Engineer: The target is a bacterial IrrE N-terminal-like domain-containing protein, and its sequence is MNELKTKDALSSNQQIDEQKINEIVRKLERINLKFDNRIKGYGFSDPEEREIILNLKRHKGDINELLNTFWHEALHIIGYDEDETIKIASQIEKIPYARELAMKMIIKALIKKLSPGSEVYKLKNSNS
The binder is a nanobody, a single antibody domain numbered straight along its chain, and its starting sequence is EVQLVESGGGLVQAGGSLRLSCVASGIQKGDPPRAWYRQPPGNERDWVATIPFYEVVPADSVKGRFTVSRDNAKNTLYLQMNSLEPEDTATYYCWDLSEQIWGQGTLVTVSS
What does the site look like, and how far can the structures be trusted?

Analyst: The target surface in question is mostly helical and greasy. Leu56, Ile63, Leu66, Met103, Ile106, Ile107, Leu110, Ile111 and Leu114 supply the hydrophobic part; Lys57, Lys60 and Lys113 add positive charge, and Asn37 and Gly61 lie in loops. Both the structures and the binding effects here are computed, not measured, and either could be wrong. The starting nanobody is the first incumbent, and the model can't place it on the target with confidence.

Engineer: Begin with the binder's second loop, CDR2. The mutation is Thr50Asp, a small polar residue exchanged for a negatively charged one. How does it fare?

Analyst: It is predicted to destabilize the complex, so the incumbent keeps Thr50. Neither version has a dependable placement, so there are no contacts to explain the loss. One possible reason is that a buried negative charge is costly if this part of the loop faces a greasy surface.

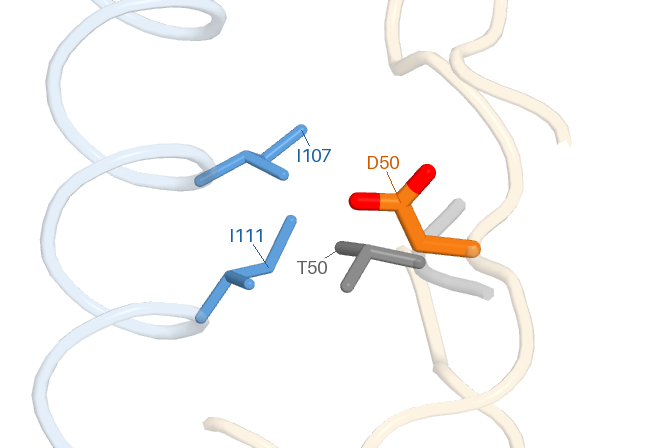
Close-up of Thr50Asp, with the old binder laid onto the new pose: old side chain gray, new one orange, target residues Ile107 and Ile111 blue. Throughout, dashed lines are the polar contacts of just the one model drawn; the text goes by what most predictions agree on, which may be fewer bonds.

Engineer: The next variant carries two mutations, Gly30Leu in CDR1 and Leu97Gln in CDR3. One adds a greasy side chain and the other removes one. What happens?

Analyst: The pair is inferior by the score, and the incumbent stays as it is. Again neither residue has a reliable contact before or after. Because the mutations arrive together, the loss can't be assigned to either one.

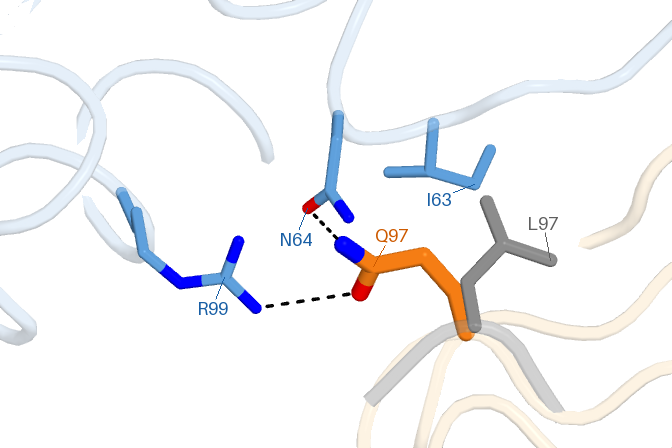
Close-up of Leu97Gln, with the old binder laid onto the new pose and target residues Ile63, Asn64 and Arg99 drawn.

Engineer: Now CDR3 alone: Gln100Arg, which puts a positive charge where there was a neutral polar group.

Analyst: This one is disfavored by the calculation, and Gln100 remains. The placement is still too uncertain to show contacts. Since the site carries several lysines, repulsion between like charges is a plausible reason, but only an inference.

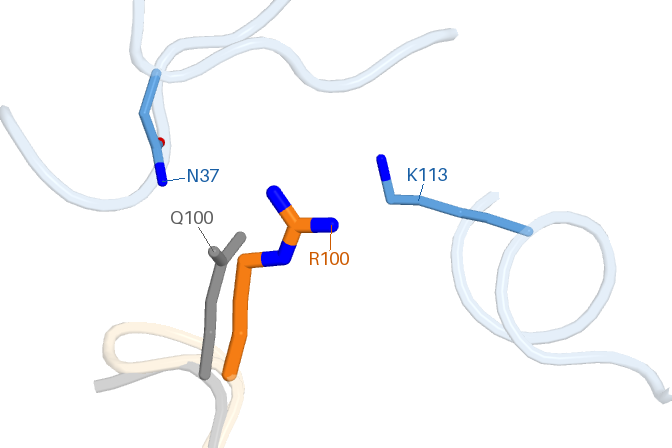
Close-up of Gln100Arg, with the old binder laid onto the new pose and target residues Asn37 and Lys113 drawn.

Engineer: Back in CDR2, take Phe53Met. Both side chains are hydrophobic, but only phenylalanine has an aromatic ring.

Analyst: The swap is predicted to be deleterious, so Phe53 is kept. With no trustworthy pose on either side, the contacts can't say why. Losing the ring may matter, though that is a guess at this stage.

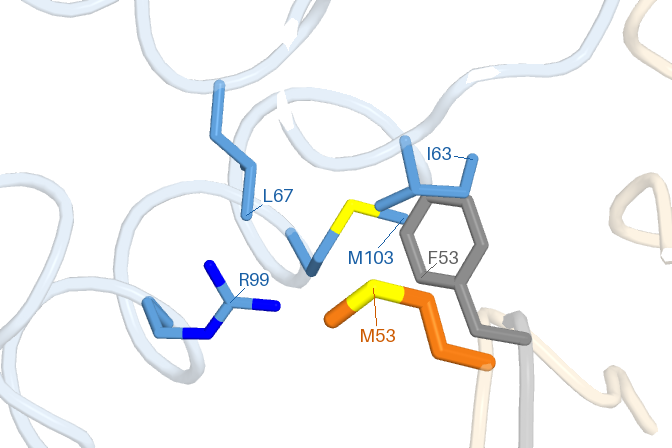
Close-up of Phe53Met, with the old binder laid onto the new pose and target residues Ile63, Leu67, Arg99 and Met103 drawn.

Engineer: Return to position 100 with the opposite charge: Gln100Glu.

Analyst: It is predicted to stabilize the complex, and Glu100 joins the incumbent. Where Gln100 had no dependable contact, Glu100 forms a modelled salt bridge with the target's Lys113. Opposite charges probably account for some of the gain, which also fits the poor result for arginine here.

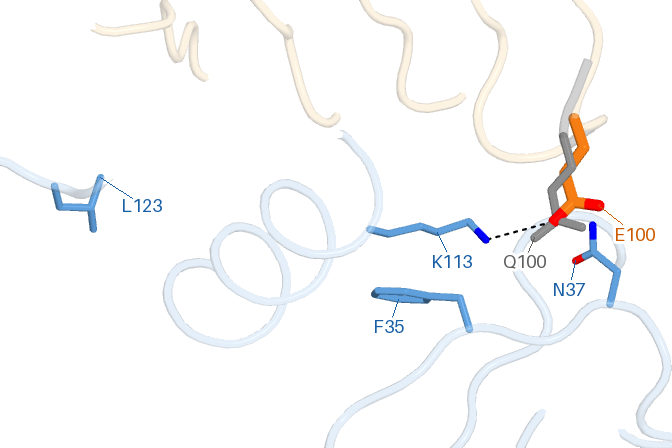
Close-up of Gln100Glu, with target residues Phe35, Asn37, Lys113 and Leu123 drawn.

Engineer: With Glu100 in place, consider Leu97Val in CDR3, a trim to a shorter hydrophobic side chain.

Analyst: It is predicted to be neutral, so the incumbent retains leucine. Leu97 sits against the target's Leu110 and Leu114, while Val97 keeps only Leu114. Elsewhere, the binder's Pro32 loses its packing against Gly61. Valine is still greasy, which may be why the smaller contact costs nothing noticeable.

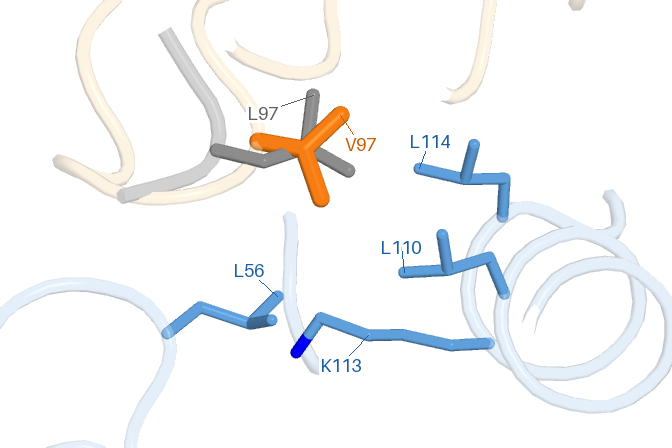
Close-up of Leu97Val, with target residues Leu56, Leu110, Lys113 and Leu114 drawn.

Engineer: And Leu97Lys, which keeps a long side chain but ends it in a positive charge?

Analyst: By the score this variant is far inferior, and Leu97 stays. The incumbent's leucine rests on Leu110 and Leu114; with lysine, the model no longer finds a placement it can rely on. The likely reason is that a charged group is poorly suited to a pocket lined by leucines.

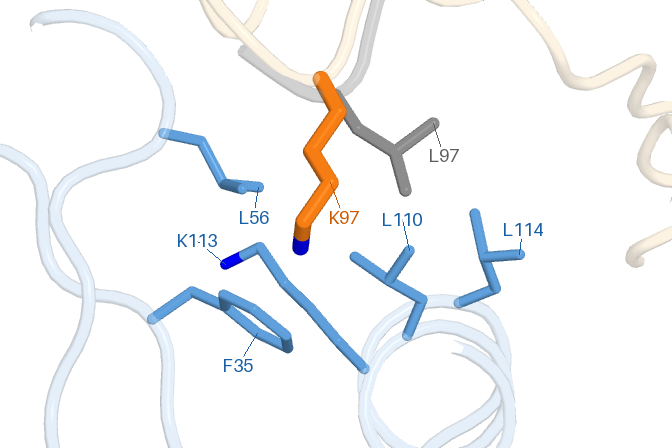
Close-up of Leu97Lys, with the variant laid onto the earlier design's pose and target residues Phe35, Leu56, Leu110, Lys113 and Leu114 drawn.

Engineer: Position 53 again, this time Phe53Leu: still hydrophobic, but smaller and without a ring.

Analyst: The calculation disfavors it, and phenylalanine remains. In the incumbent, Phe53 nestles among the target's Ile63, Leu66 and Met103. The leucine variant has no confident placement, so its own contacts are unknown. Both leucine and methionine score below phenylalanine, which suggests that this greasy patch favors the broad aromatic ring.

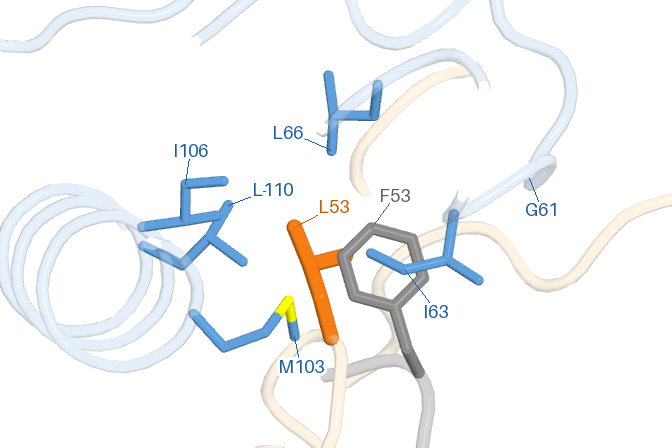
Close-up of Phe53Leu, with the variant laid onto the earlier design's pose and target residues Gly61, Ile63, Leu66, Met103, Ile106 and Leu110 drawn.

Engineer: Leu97Gln appeared earlier as half of a pair. What does it do alone, in the present incumbent?

Analyst: It is predicted to destabilize the complex strongly, so Leu97 holds its place. The packing against Leu110 and Leu114 is replaced by no dependable pose at all. Glutamine is polar but uncharged, so polarity alone seems enough to spoil this spot. That makes Leu97Gln a plausible culprit in the earlier pair, without showing what Gly30Leu contributed.

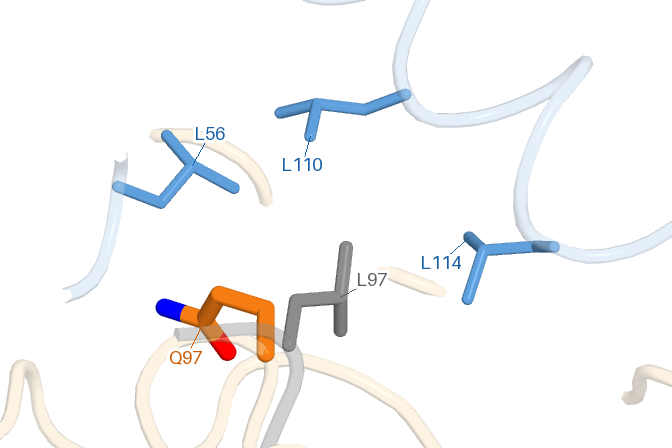
Close-up of Leu97Gln, with the variant laid onto the earlier design's pose and target residues Leu56, Leu110 and Leu114 drawn.

Engineer: Next in CDR3 is Glu99Gln, nearly the same shape with the negative charge removed.

Analyst: The variant is inferior by the score, and Glu99 is retained. In the incumbent, Glu99 lies against the target's Lys57 and forms a salt bridge with it. With glutamine, the confident pose disappears. As the two side chains are so alike in size, the missing charge is the natural suspect.

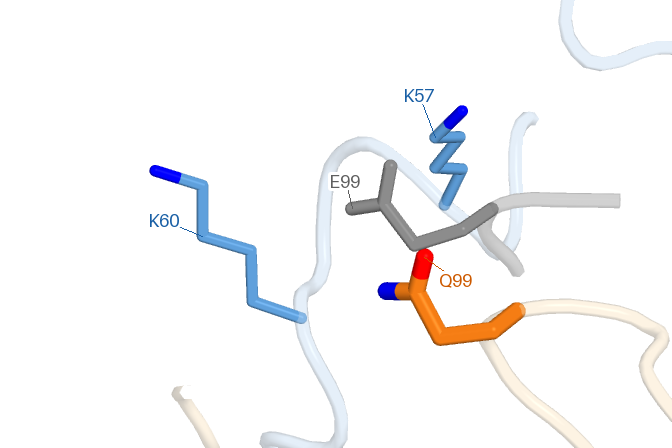
Close-up of Glu99Gln, with target residues Lys57 and Lys60 drawn.

Engineer: Move to CDR1 and Pro32Ala, which cuts a rigid ring down to a small methyl group.

Analyst: The result is predicted to be neutral, so proline stays. Pro32 packs against the target's Gly61, and Ala32 only grazes it. Around it, Asp31 picks up Ile63 and Phe53 picks up Ile106, while the salt bridge from Glu100 to Lys113 drops out. These gains and losses may roughly offset each other.

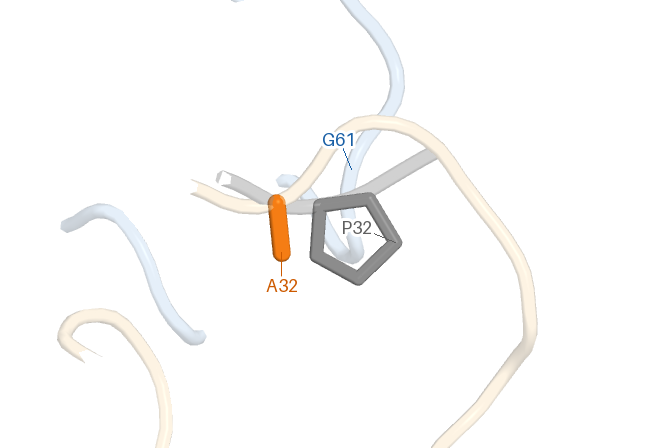
Close-up of Pro32Ala, with target residue Gly61 drawn.

Engineer: Also in CDR1, Lys29Tyr trades a long positive side chain for a large aromatic one.

Analyst: The calculation finds it neutral, leaving Lys29 in the incumbent. Lysine makes only slight contact with the target's Lys60; tyrosine touches Lys60 and Gly61 just as lightly. Phe53 gains Ile106 and Glu100 loses its salt bridge with Lys113. A residue at the rim of the interface may simply have little influence when one large side chain replaces another.

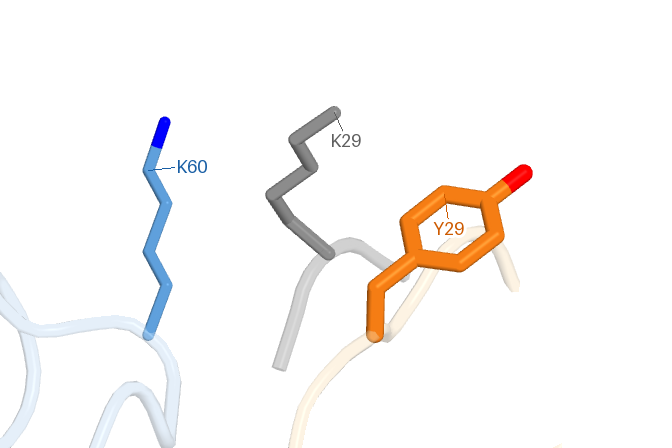
Close-up of Lys29Tyr, with target residue Lys60 drawn.

Engineer: Now a double change in CDR2: Pro52Val, giving a flexible-backbone hydrophobic residue, and Val57Arg, giving a long, positively charged one.

Analyst: Together they are predicted to be beneficial, and both enter the incumbent. Pro52 packs on Ile107 alone, whereas Val52 reaches Ile107, Leu110 and Ile111. Position 57 stays against Ile111 in either form. The whole pose shifts: Thr50 now meets Ile111 and Tyr54 meets Ile107, while Trp47, in the framework, trades Ile111 for Pro116. Tyr37 loses Leu114, and Glu100 loses its salt bridge with Lys113. Wider hydrophobic packing may explain the gain, but the credit can't be divided between the two mutations.

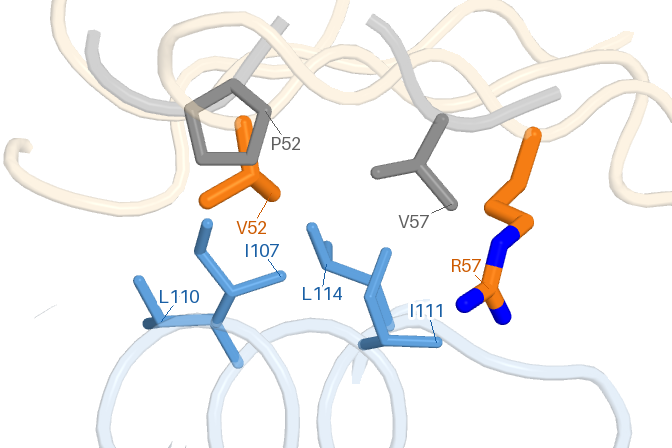
Close-up of Pro52Val and Val57Arg, with target residues Ile107, Leu110, Ile111 and Leu114 drawn.

Engineer: Still in CDR2, Glu55Val swaps a negative charge for a greasy side chain.

Analyst: It is predicted to be deleterious, and the incumbent keeps Glu55. Both glutamate and valine pack on the target's Ile107, and no other contact changes. The modelled contacts therefore don't explain the loss.

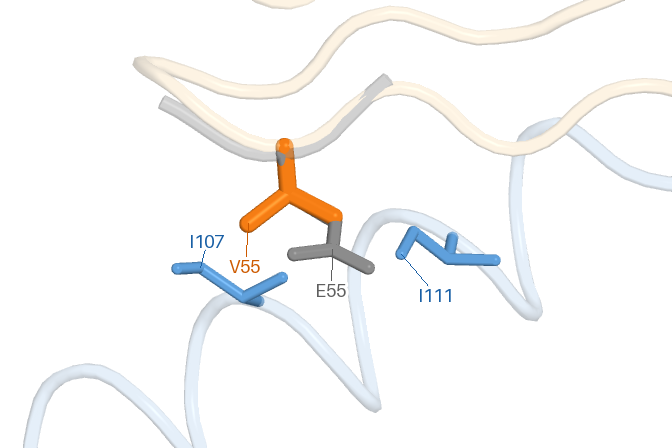
Close-up of Glu55Val, with target residues Ile107 and Ile111 drawn.

Engineer: At the start of CDR3, Trp95Arg replaces a very large aromatic residue with a charged one.

Analyst: It is favored by the calculation, and Arg95 is carried forward. Trp95 only brushes the target's Leu114, and Arg95 has no lasting contact with the target, so any benefit is probably indirect. The pose shifts again: Trp47 leaves Pro116 for Ile111 and Leu114, and Arg57 adds Ile107. In exchange, Tyr54 loses Ile107 and Leu97 loses Leu56. Better seating of Trp47 is one possible reason.

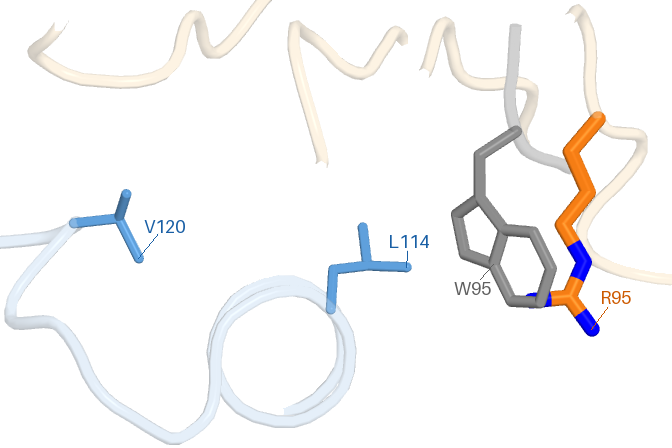
Close-up of Trp95Arg, with target residues Leu114 and Val120 drawn.

Engineer: In that background, what about Lys29Ser in CDR1, a long charged side chain cut to a short polar one?

Analyst: The variant scores as inferior, so Lys29 remains. Both residues touch the target's Lys60 and Gly61 only lightly, but Leu97 loses its packing on Leu110. Lysine and tyrosine came out level here, though in an earlier background, so the short reach of serine may be the problem.

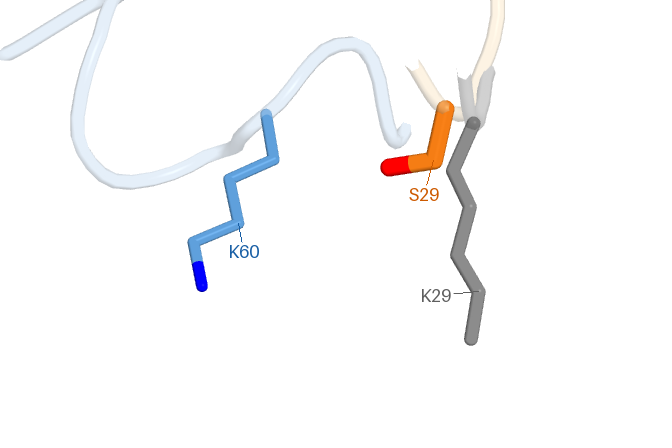
Close-up of Lys29Ser, with target residue Lys60 drawn.

Engineer: Another pair: Gln28Ser in CDR1 and Glu99Tyr in CDR3. The second replaces a negative charge with an aromatic ring.

Analyst: The pair is predicted to destabilize the complex, and neither mutation is kept. Position 28 has no steady contact with the target in either form. Tyr99 still packs on Lys57 but can't keep glutamate's salt bridge. The pose shifts too, and Leu97 loses Leu110. The lost charge pairing is a likely contributor, though the paired design can't prove it.

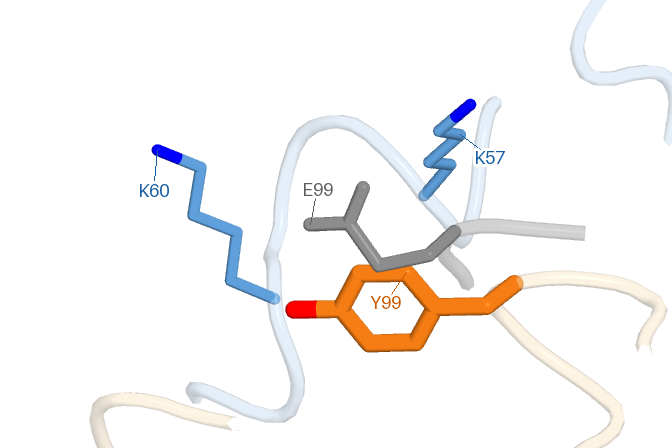
Close-up of Glu99Tyr, with target residues Lys57 and Lys60 drawn.

Engineer: And Glu99Tyr combined with Gly30Asp, which adds a negative charge in CDR1?

Analyst: This pair is strongly disfavored by the calculation, and the incumbent stands. Tyr99 again keeps Lys57 without the salt bridge. Asp30 only skims Gly61, losing glycine's light touch on Lys60. Nearby, Asp31 loses its backbone-to-backbone hydrogen bond with Gly61, Pro32 loses its packing there, and Leu97 loses Leu110. Disruption of CDR1 may add to the damage, but the two effects aren't separated.

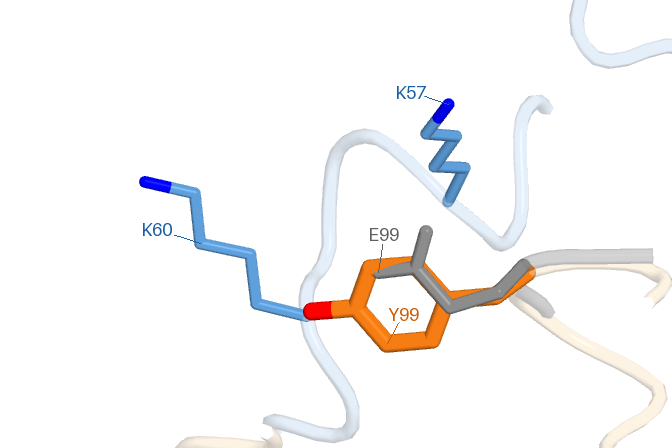
Close-up of Glu99Tyr, with target residues Lys57 and Lys60 drawn.

Engineer: Which design stands at the end, and what sets it apart from the start?

Analyst: The best is the incumbent carrying Gln100Glu, Pro52Val, Val57Arg and Trp95Arg. It is predicted to be far superior to the starting nanobody, with a moderately confident interface. Its sequence is EVQLVESGGGLVQAGGSLRLSCVASGIQKGDPPRAWYRQPPGNERDWVATIVFYEVRPADSVKGRFTVSRDNAKNTLYLQMNSLEPEDTATYYCRDLSEEIWGQGTLVTVSS

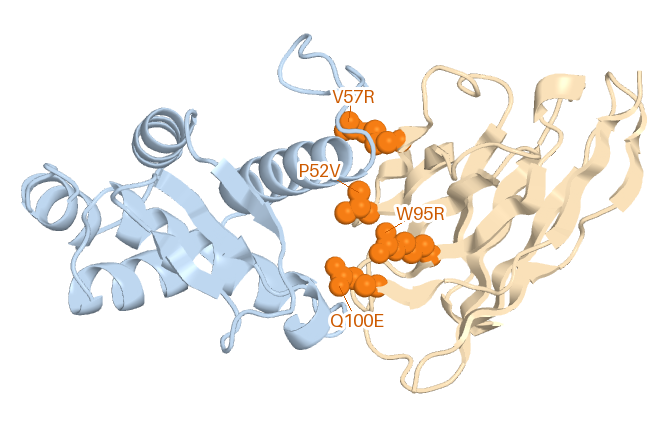
The whole final complex, with the target pale blue, the binder pale orange, and the side chains that differ from the start shown as orange spheres.

Engineer: So what does this target want from a binder?

Analyst: The predictions favor a greasy center with negative charges beside it. Phe53 is the core residue, set among Ile63, Leu66, Met103, Ile106 and Ile107, and it should stay aromatic, since methionine and leucine both score worse. Position 97 needs a hydrophobic side chain against Leu110 and Leu114: leucine or valine serves, while lysine and glutamine are heavily penalized. Val52, Thr50 and the framework's Trp47 extend that packing along the same helices. Asp at position 50 is best avoided, although that result comes from a poorly placed starting model.

In CDR3, Glu99 pairs with Lys57 and Glu100 with Lys113, so negative charge is the choice at both. The case for Glu99 rests on glutamine alone and on tyrosine only in pairs. At position 100, glutamate is superior to glutamine and arginine inferior to it, yet the salt bridge comes and goes between models without always changing the score.

Other lessons are looser. Arg57 comes with Val52, so its own value is unknown. Arg95 is better than tryptophan without touching the target steadily. Glu55 is preferred to valine for reasons the contacts don't reveal. In CDR1, position 32 tolerates proline or alanine, and position 29 accepts lysine or tyrosine but not serine. Changes at Gly30 appear only in losing pairs, so caution there is sensible, not proven.